The target is a response regulator receiver, with this sequence: MESNEGVKKIILVVDDEPSILKLLNFILSSTYTLVIKTSGIEAIAWLEEGNDPDLIISDLMMPYFDGSTLIKNLKISGFYRNTPVILLSGADDLEDKVKEMPFKIDRFVEKPFNPTILKSHITQLLS

We start from a 64-residue minibinder: SKEEEIERLRKKIIAFFRIILRIRRALKSGKASKARRKRLIKELKEARKAFQKTLKELKELEAQ

Computed backbone of the complex, before any changes:
């Protein structure tokens, strides 16, 4: 039986917090290929090389170039408009930040997050 | 200052990235004439070179 075991979906993870990256790698890397970038600039460099992730997980709040700014630039261009995005955030600003975005975010996930719920969101967005 | 130059380079990288994505979208849409498509491919190549040059400059400056 031919299987897709050697072709995992690619998730671009953009977060500068080591503990979050370690957790995401632990819960997701057996199922997905993770590309981890610690800044928005590194993320766009990877994307510019012609790489196309199946899903993007980005921290909302990062030094200098936050996740909302990264995703805004991706979605306004239209090229990554259909690429699913999960934004991770601390609680308090999320609703206001979402209202200010000129684009739709597929999922918002509050930190600290439930690993099972995050996996479910990823499965749903990739289905 | 060094910090001001880093910020300038970061903004420039983002600007080139937006240009590149706009061109890639135009090429992917299939709406461009054959002649315009050829022009867009050349512009894409030039924009990518500028992006990579700027990124290299940023990385070198940040390493100081």
């Amino acid at each position: 039986m031919e299987s897709n075991e050697g072709v995992k979906k690619i998730i671009l993870v953009v977060d500068d917090e080591p503990s979050i990256l370690k957790l995401l790698n632990f819960i997701l890397s057996s199922t997905y290929t993770l590309v981890i970038k610690t800044s928005g600039i590194e993320a766009i460099a990877w994307l510019e090389e012609g790489n196309d992730p199946d899903l993007i997980i980005s921290d909302l709040m990062m030094p200098y170039f936050d996740g909302s700014t990264l995703i805004k630039n991706l979605k306004i261009s239209g090229f990554y408009r259909n690429t699913p995005v999960i934004l991770l955030s601390g609680a308090d600003d999320l609703e206001d930040k979402v209202k200010e975005m000129p684009f739709k975010i597929d999922r918002f996930v509050e930190k600290p997050f439930n690993p099972t719920i995050l996996k479910s969101h990823i499965t749903q967005l990739l289905s | 200052s060094k910090e001001e130059e880093i910020e300038r380079l970061r903004k420039k990288i983002i600007a080139f990235f937006r240009i590149i994505l706009r061109i890639r979208r135009a090429l992917k849409s299939g709406k461009a004439s054959k002649a315009r498509r050829k022009r867009l491919i050349k512009e894409l190549k030039e924009a990518r070179k500028a992006f990579q040059k700027t990124l290299k400059e940023l990385k070198e400056l940040e390493a100081q």

Every structure and binding effect described here comes from computation, and none has been measured.

Our first design makes two swaps on the binder's first helix, F17W and R25L, and it ranks better than the start. The old phenylalanine lies against target I44, L47, E48 and L74. Tryptophan gives up L47, reaches L70 and N73, and hydrogen bonds to E48. Leucine keeps the contact with target G78 while removing a positive charge near target R81, which may relieve repulsion. We cannot divide the credit from this comparison. Both swaps carry forward into our running best, which we call the reference.

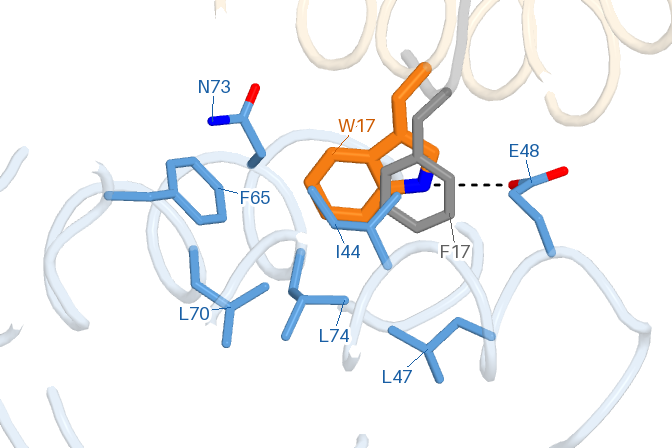
F17W among target I44, E48, L70, N73 and L74, with the old side chain gray, the new one orange and target residues blue. Throughout, dashed lines are the polar contacts of just the one model drawn; the text goes by what most predictions agree on, which may be fewer bonds.

Next come R10L and R24Q, also on the first helix, and predicted binding is greatly reduced. In the reference, binder R10 rests on target I41 and Y64, while binder R24 forms a salt bridge with target E48 and leans on F79. Both replacements are shorter and uncharged, but the variant cannot be placed reliably on the target, so we cannot say which contacts survive.

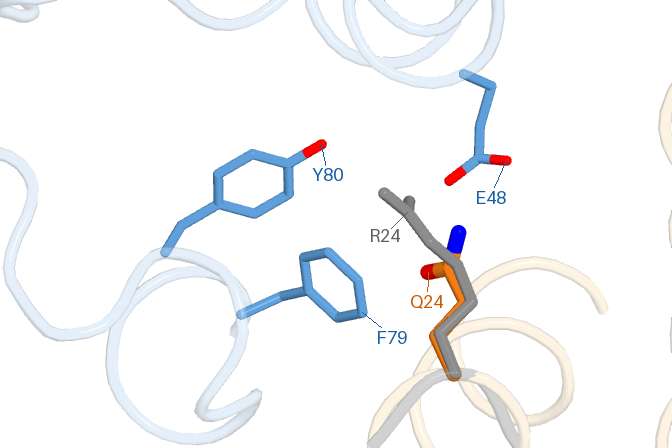
R24Q near target E48, F79 and Y80, with the variant overlaid on the reference pose.

Now we pair E7K on the first helix with F51M on the second. This design ranks worse. Binder E7 only grazes target Y64, and lysine finds no lasting partner. The binder's F51 ring covers target I44, A45 and E48, whereas methionine misses A45. A flexible chain may fit this patch less well than a flat ring, though the charge reversal could also contribute.

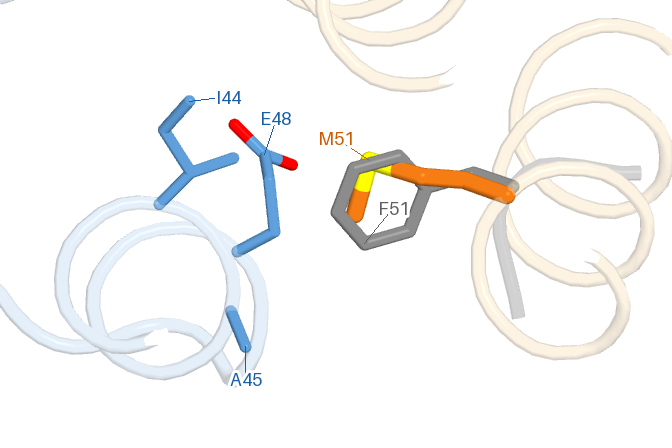
F51M beside target I44, A45 and E48.

With W17L and L25H, the design ranks far worse. Binder W17 spans a broad target surface including I44, L70 and L74, and binder L25 touches target G78. The variant has no dependable binding geometry. Leucine may be too small to stand in for an aromatic ring, but the more polar histidine is also a suspect.

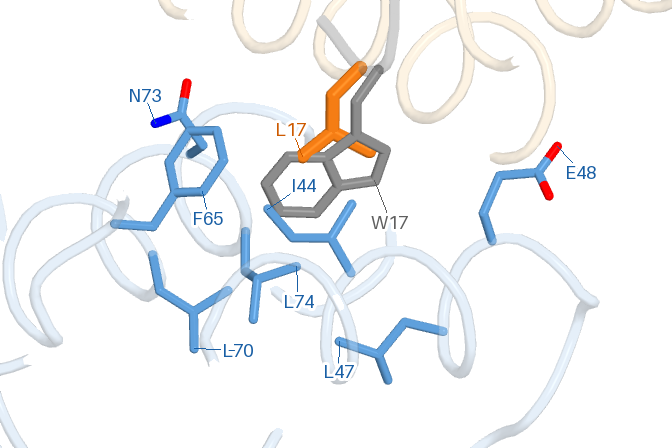
W17L facing target I44, L47, E48, L70 and L74.

What about R24W alone? It is expected to reduce affinity sharply. Tryptophan cannot reproduce arginine's salt bridge with target E48, and with the binder's placement now uncertain, we cannot tell whether it still meets F79. This result belongs to one position, and it suggests that a bulky ring is a poor substitute for arginine's long, flexible chain and charged tip.

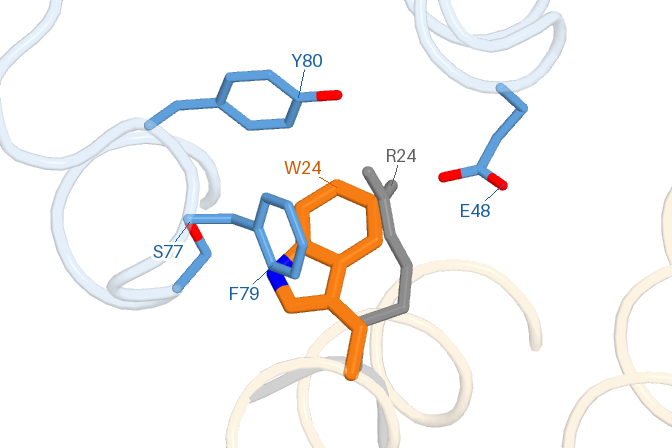
R24W near target E48, S77, F79 and Y80, with the variant superimposed on the reference pose.

The next design combines I14F and F51E, and it ranks far worse. Binder I14, on the first helix, sits against target F65, where a larger ring might crowd the fit. Glutamate at binder position 51 would put a negative charge beside the target's nonpolar I44 and A45 and its acidic E48. Both explanations are inferences from the reference, since no trustworthy complex emerges.

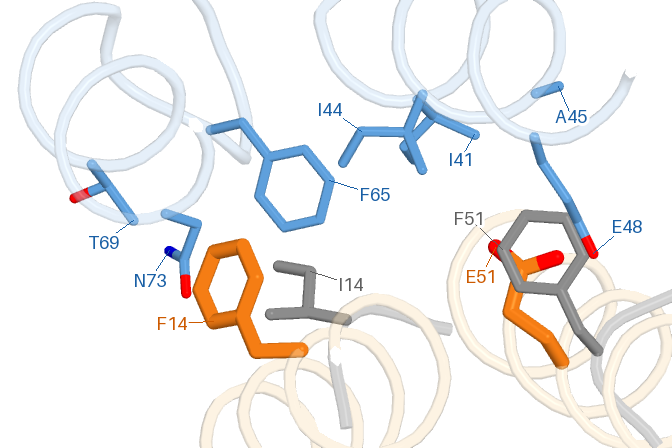
I14F and F51E with target I44, A45, E48, F65 and N73.

Take E7Q with F51Y: predicted binding is reduced. Glutamine brushes target Y64 much as glutamate does. Tyrosine stays against target I44 and E48, but exchanges packing against A45 for a hydrogen bond to its backbone. A new hydrogen bond need not improve a design, perhaps because a polar group must shed water to form it.

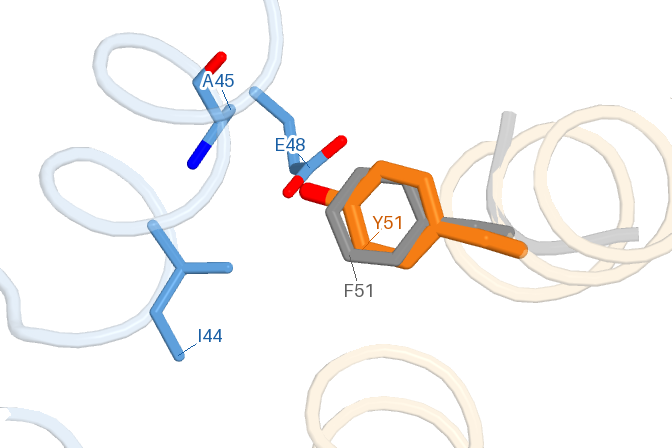
F51Y alongside target I44, A45 and E48.

A single swap on the second helix, R48D, ranks worse. Watch the numbers here: the binder's R48 forms a salt bridge with the target's E48. Aspartate would turn that attraction into a meeting of like charges. That is a plausible cause, although the variant's position on the target is unresolved.

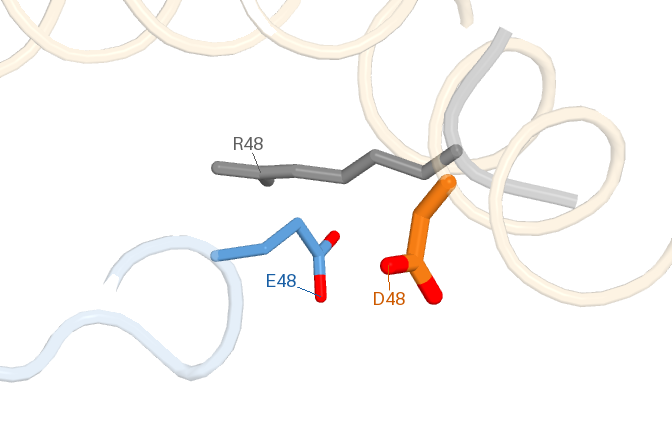
Binder swap R48D opposite target E48.

Together, R24I and K59R are expected to reduce affinity greatly. Isoleucine lacks the reach and charge with which binder R24 engages target E48. On the second helix, binder K59 pairs with target E42, and arginine at least preserves the charge. No reliable arrangement is predicted, but the R24W result makes position 24 the likelier cause.

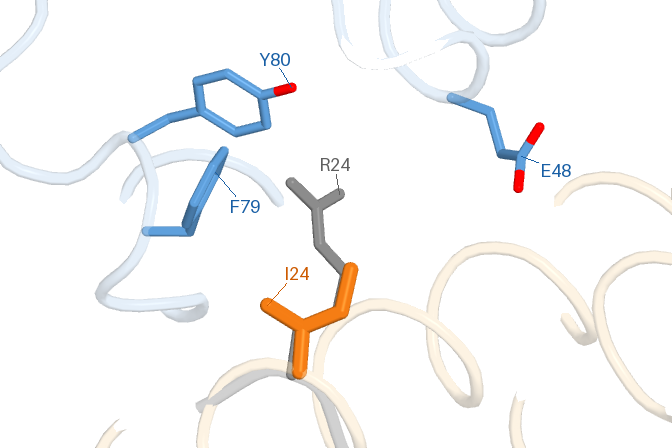
R24I beside target E48, F79 and Y80.

We return to W17L, this time with L25Y, and the design ranks far worse. It removes the broad ring lying against target I44, L70 and L74 and adds bulk near G78, leaving the new contacts uncertain. Both designs with leucine at binder position 17 fare badly, which points toward that swap without isolating it.

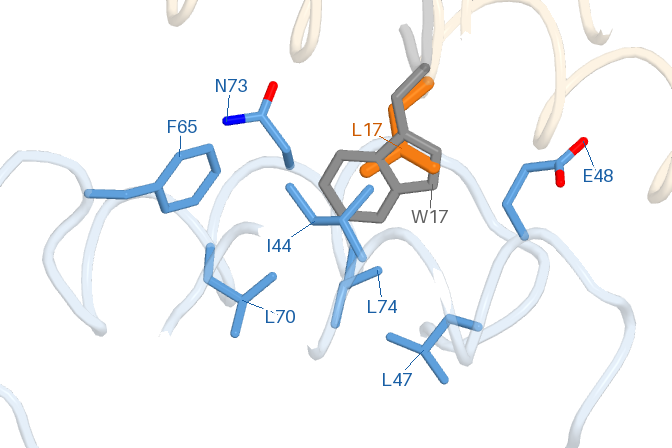
W17L among target I44, E48, F65, L70, N73 and L74.

For R10W with R18L, both on the first helix, predicted binding is reduced. Tryptophan keeps target I41 and Y64 and adds G40, I44 and F65. Leucine touches target N73 but cannot make arginine's hydrogen bond to it. Some new packing appears elsewhere, while binder I13 loses target I41 and binder R24 loses its salt bridge. These losses may outweigh the broader nonpolar contact.

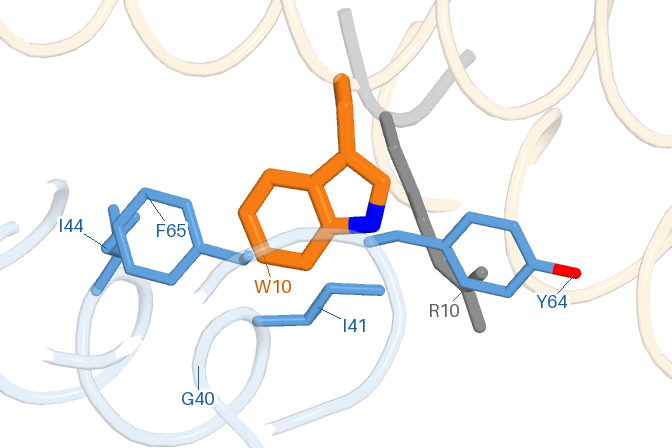
R10W with target G40, I41, I44, Y64 and F65.

Now consider E7D and F51G, a design that ranks far worse. The first swap shortens a side chain that hardly reaches target Y64. The second removes the entire ring covering target I44, A45 and E48, and glycine also tends to loosen helices. That seems the more damaging change, though the variant settles into no convincing complex.

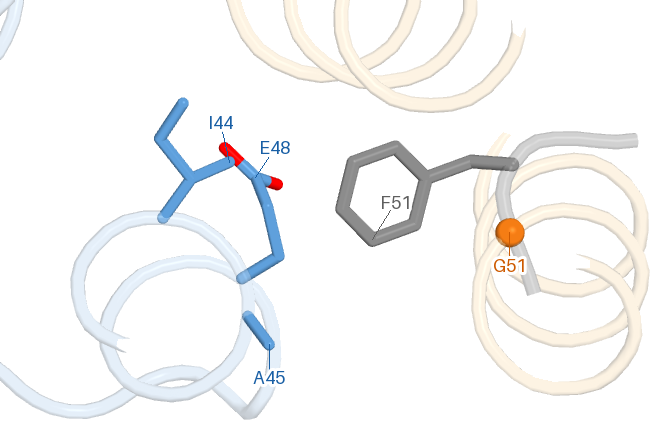
F51G next to target I44, A45 and E48.

Here we have K28R on the first helix and L58Y on the second. Predicted binding is greatly improved. Like lysine, arginine lies against target F79, but it also hydrogen bonds to that residue's backbone. Tyrosine settles onto target I41, which leucine only skims. Meanwhile, binder R24 trades its salt bridge with target E48 for a hydrogen bond to that residue's backbone, and binder Q52 also gains a hydrogen bond to E48. The larger side chains may secure both ends of the interface, though neither swap is tested alone. This becomes the reference.

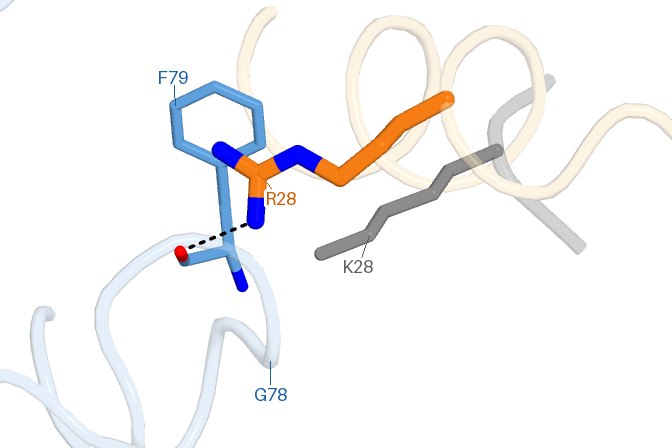
K28R beside target G78 and F79.

Against that reference, I13M with K59G ranks far worse. Methionine on the first helix retains the contact with target I41, but glycine gives up the salt bridge to target E42 and may weaken the second helix. Binder R24 and Q52 also lose their hydrogen bonds to target E48. New ones, from binder R10 to the backbone of target Y64 and from binder R24 to target Y80, apparently do not compensate.

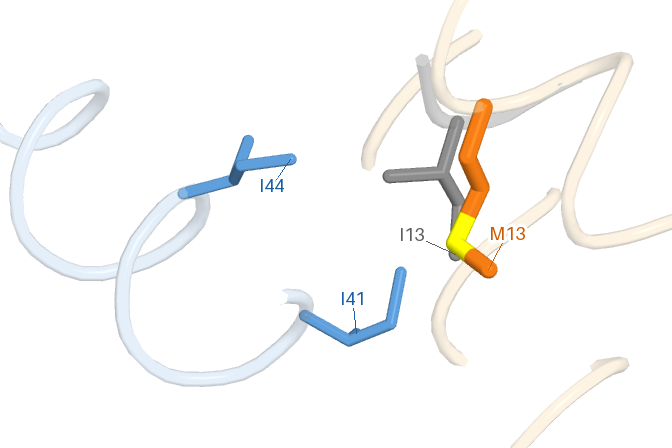
I13M near target I41 and I44.

W17F, by itself, restores the starting residue and is expected to enhance affinity. Phenylalanine keeps target I44, L47, E48 and L74 while letting go of L70 and N73, and binder I14 now reaches target N73. Tryptophan's earlier hydrogen bond is already absent in this reference, so the smaller ring may simply fit more comfortably. This hints that R25L drove our first gain, although the surrounding residues have since changed. We carry F17 forward in the new reference.

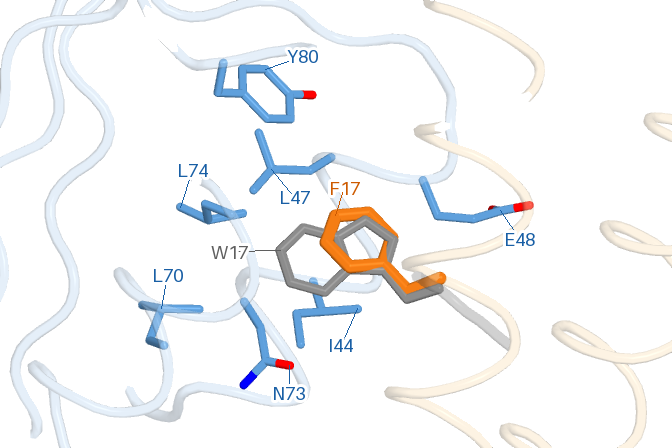
W17F among target I44, L47, E48, L70, N73 and L74.

With I14V on the first helix and Q52R on the second, predicted binding is essentially unchanged. Valine keeps isoleucine's contacts with target F65 and N73. Arginine makes a salt bridge with target E48, which glutamine only brushes in this reference. The contacts do not explain why that brings no gain, and the swaps could be neutral or offset each other. The reference stays.

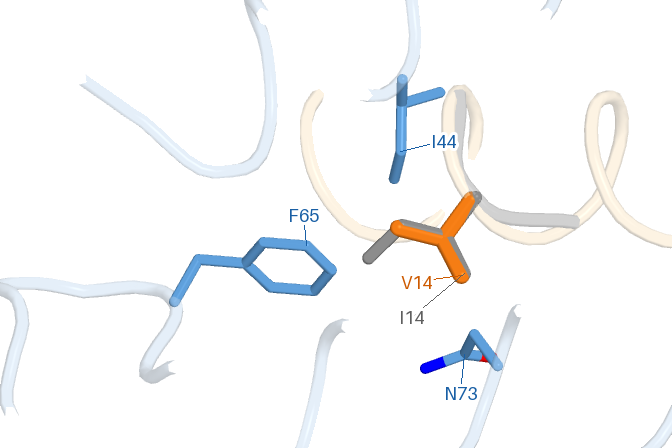
I14V with target I44, F65 and N73.

The best design overall carries R25L, K28R and L58Y, ranks far better than the start, and has a confidently predicted interface. Its sequence is: SKEEEIERLRKKIIAFFRIILRIRLALRSGKASKARRKRLIKELKEARKAFQKTLKEYKELEAQ

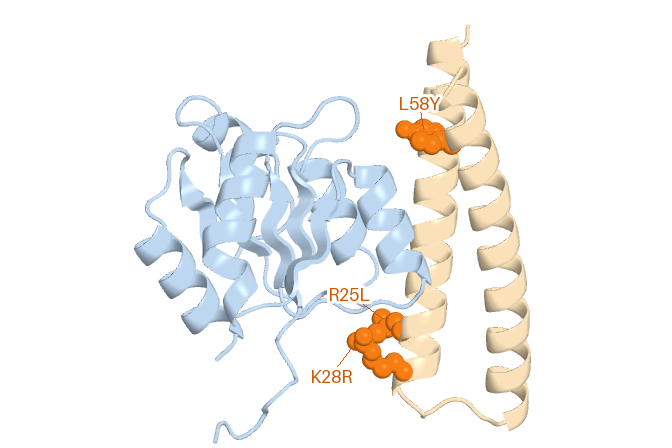
The whole final complex, with the target pale blue, the binder pale orange and the side chains changed by R25L, K28R and L58Y as orange spheres.

So what does this target want? At the center, the predictions favor phenylalanine at binder positions 17 and 51, around target I44 and E48. Nonpolar side chains extend that surface: binder I13 meets target I41, binder I14 meets target F65, and binder L21 and L25 cover the target loop from S77 to Y80. They also favor the combination of binder R28, reaching the backbone of target F79, and binder Y58, resting on target I41.

Around this core, the predictions prefer long, positive side chains on the binder: R24 and R48 for target E48, K59 for target E42, R18 for target N73, and R10 along target I41 and Y64. Binder position 25, near target R81, is the likely exception.

The clearest things to avoid, each predicted from a single swap, are tryptophan at binder position 24 and aspartate at 48. Paired swaps also argue, less directly, against shortening R24, putting leucine at 17, replacing F51 or introducing glycine into the second helix. Throughout, the predictions favor a side chain that suits its patch in shape and charge over one that merely touches more of the target.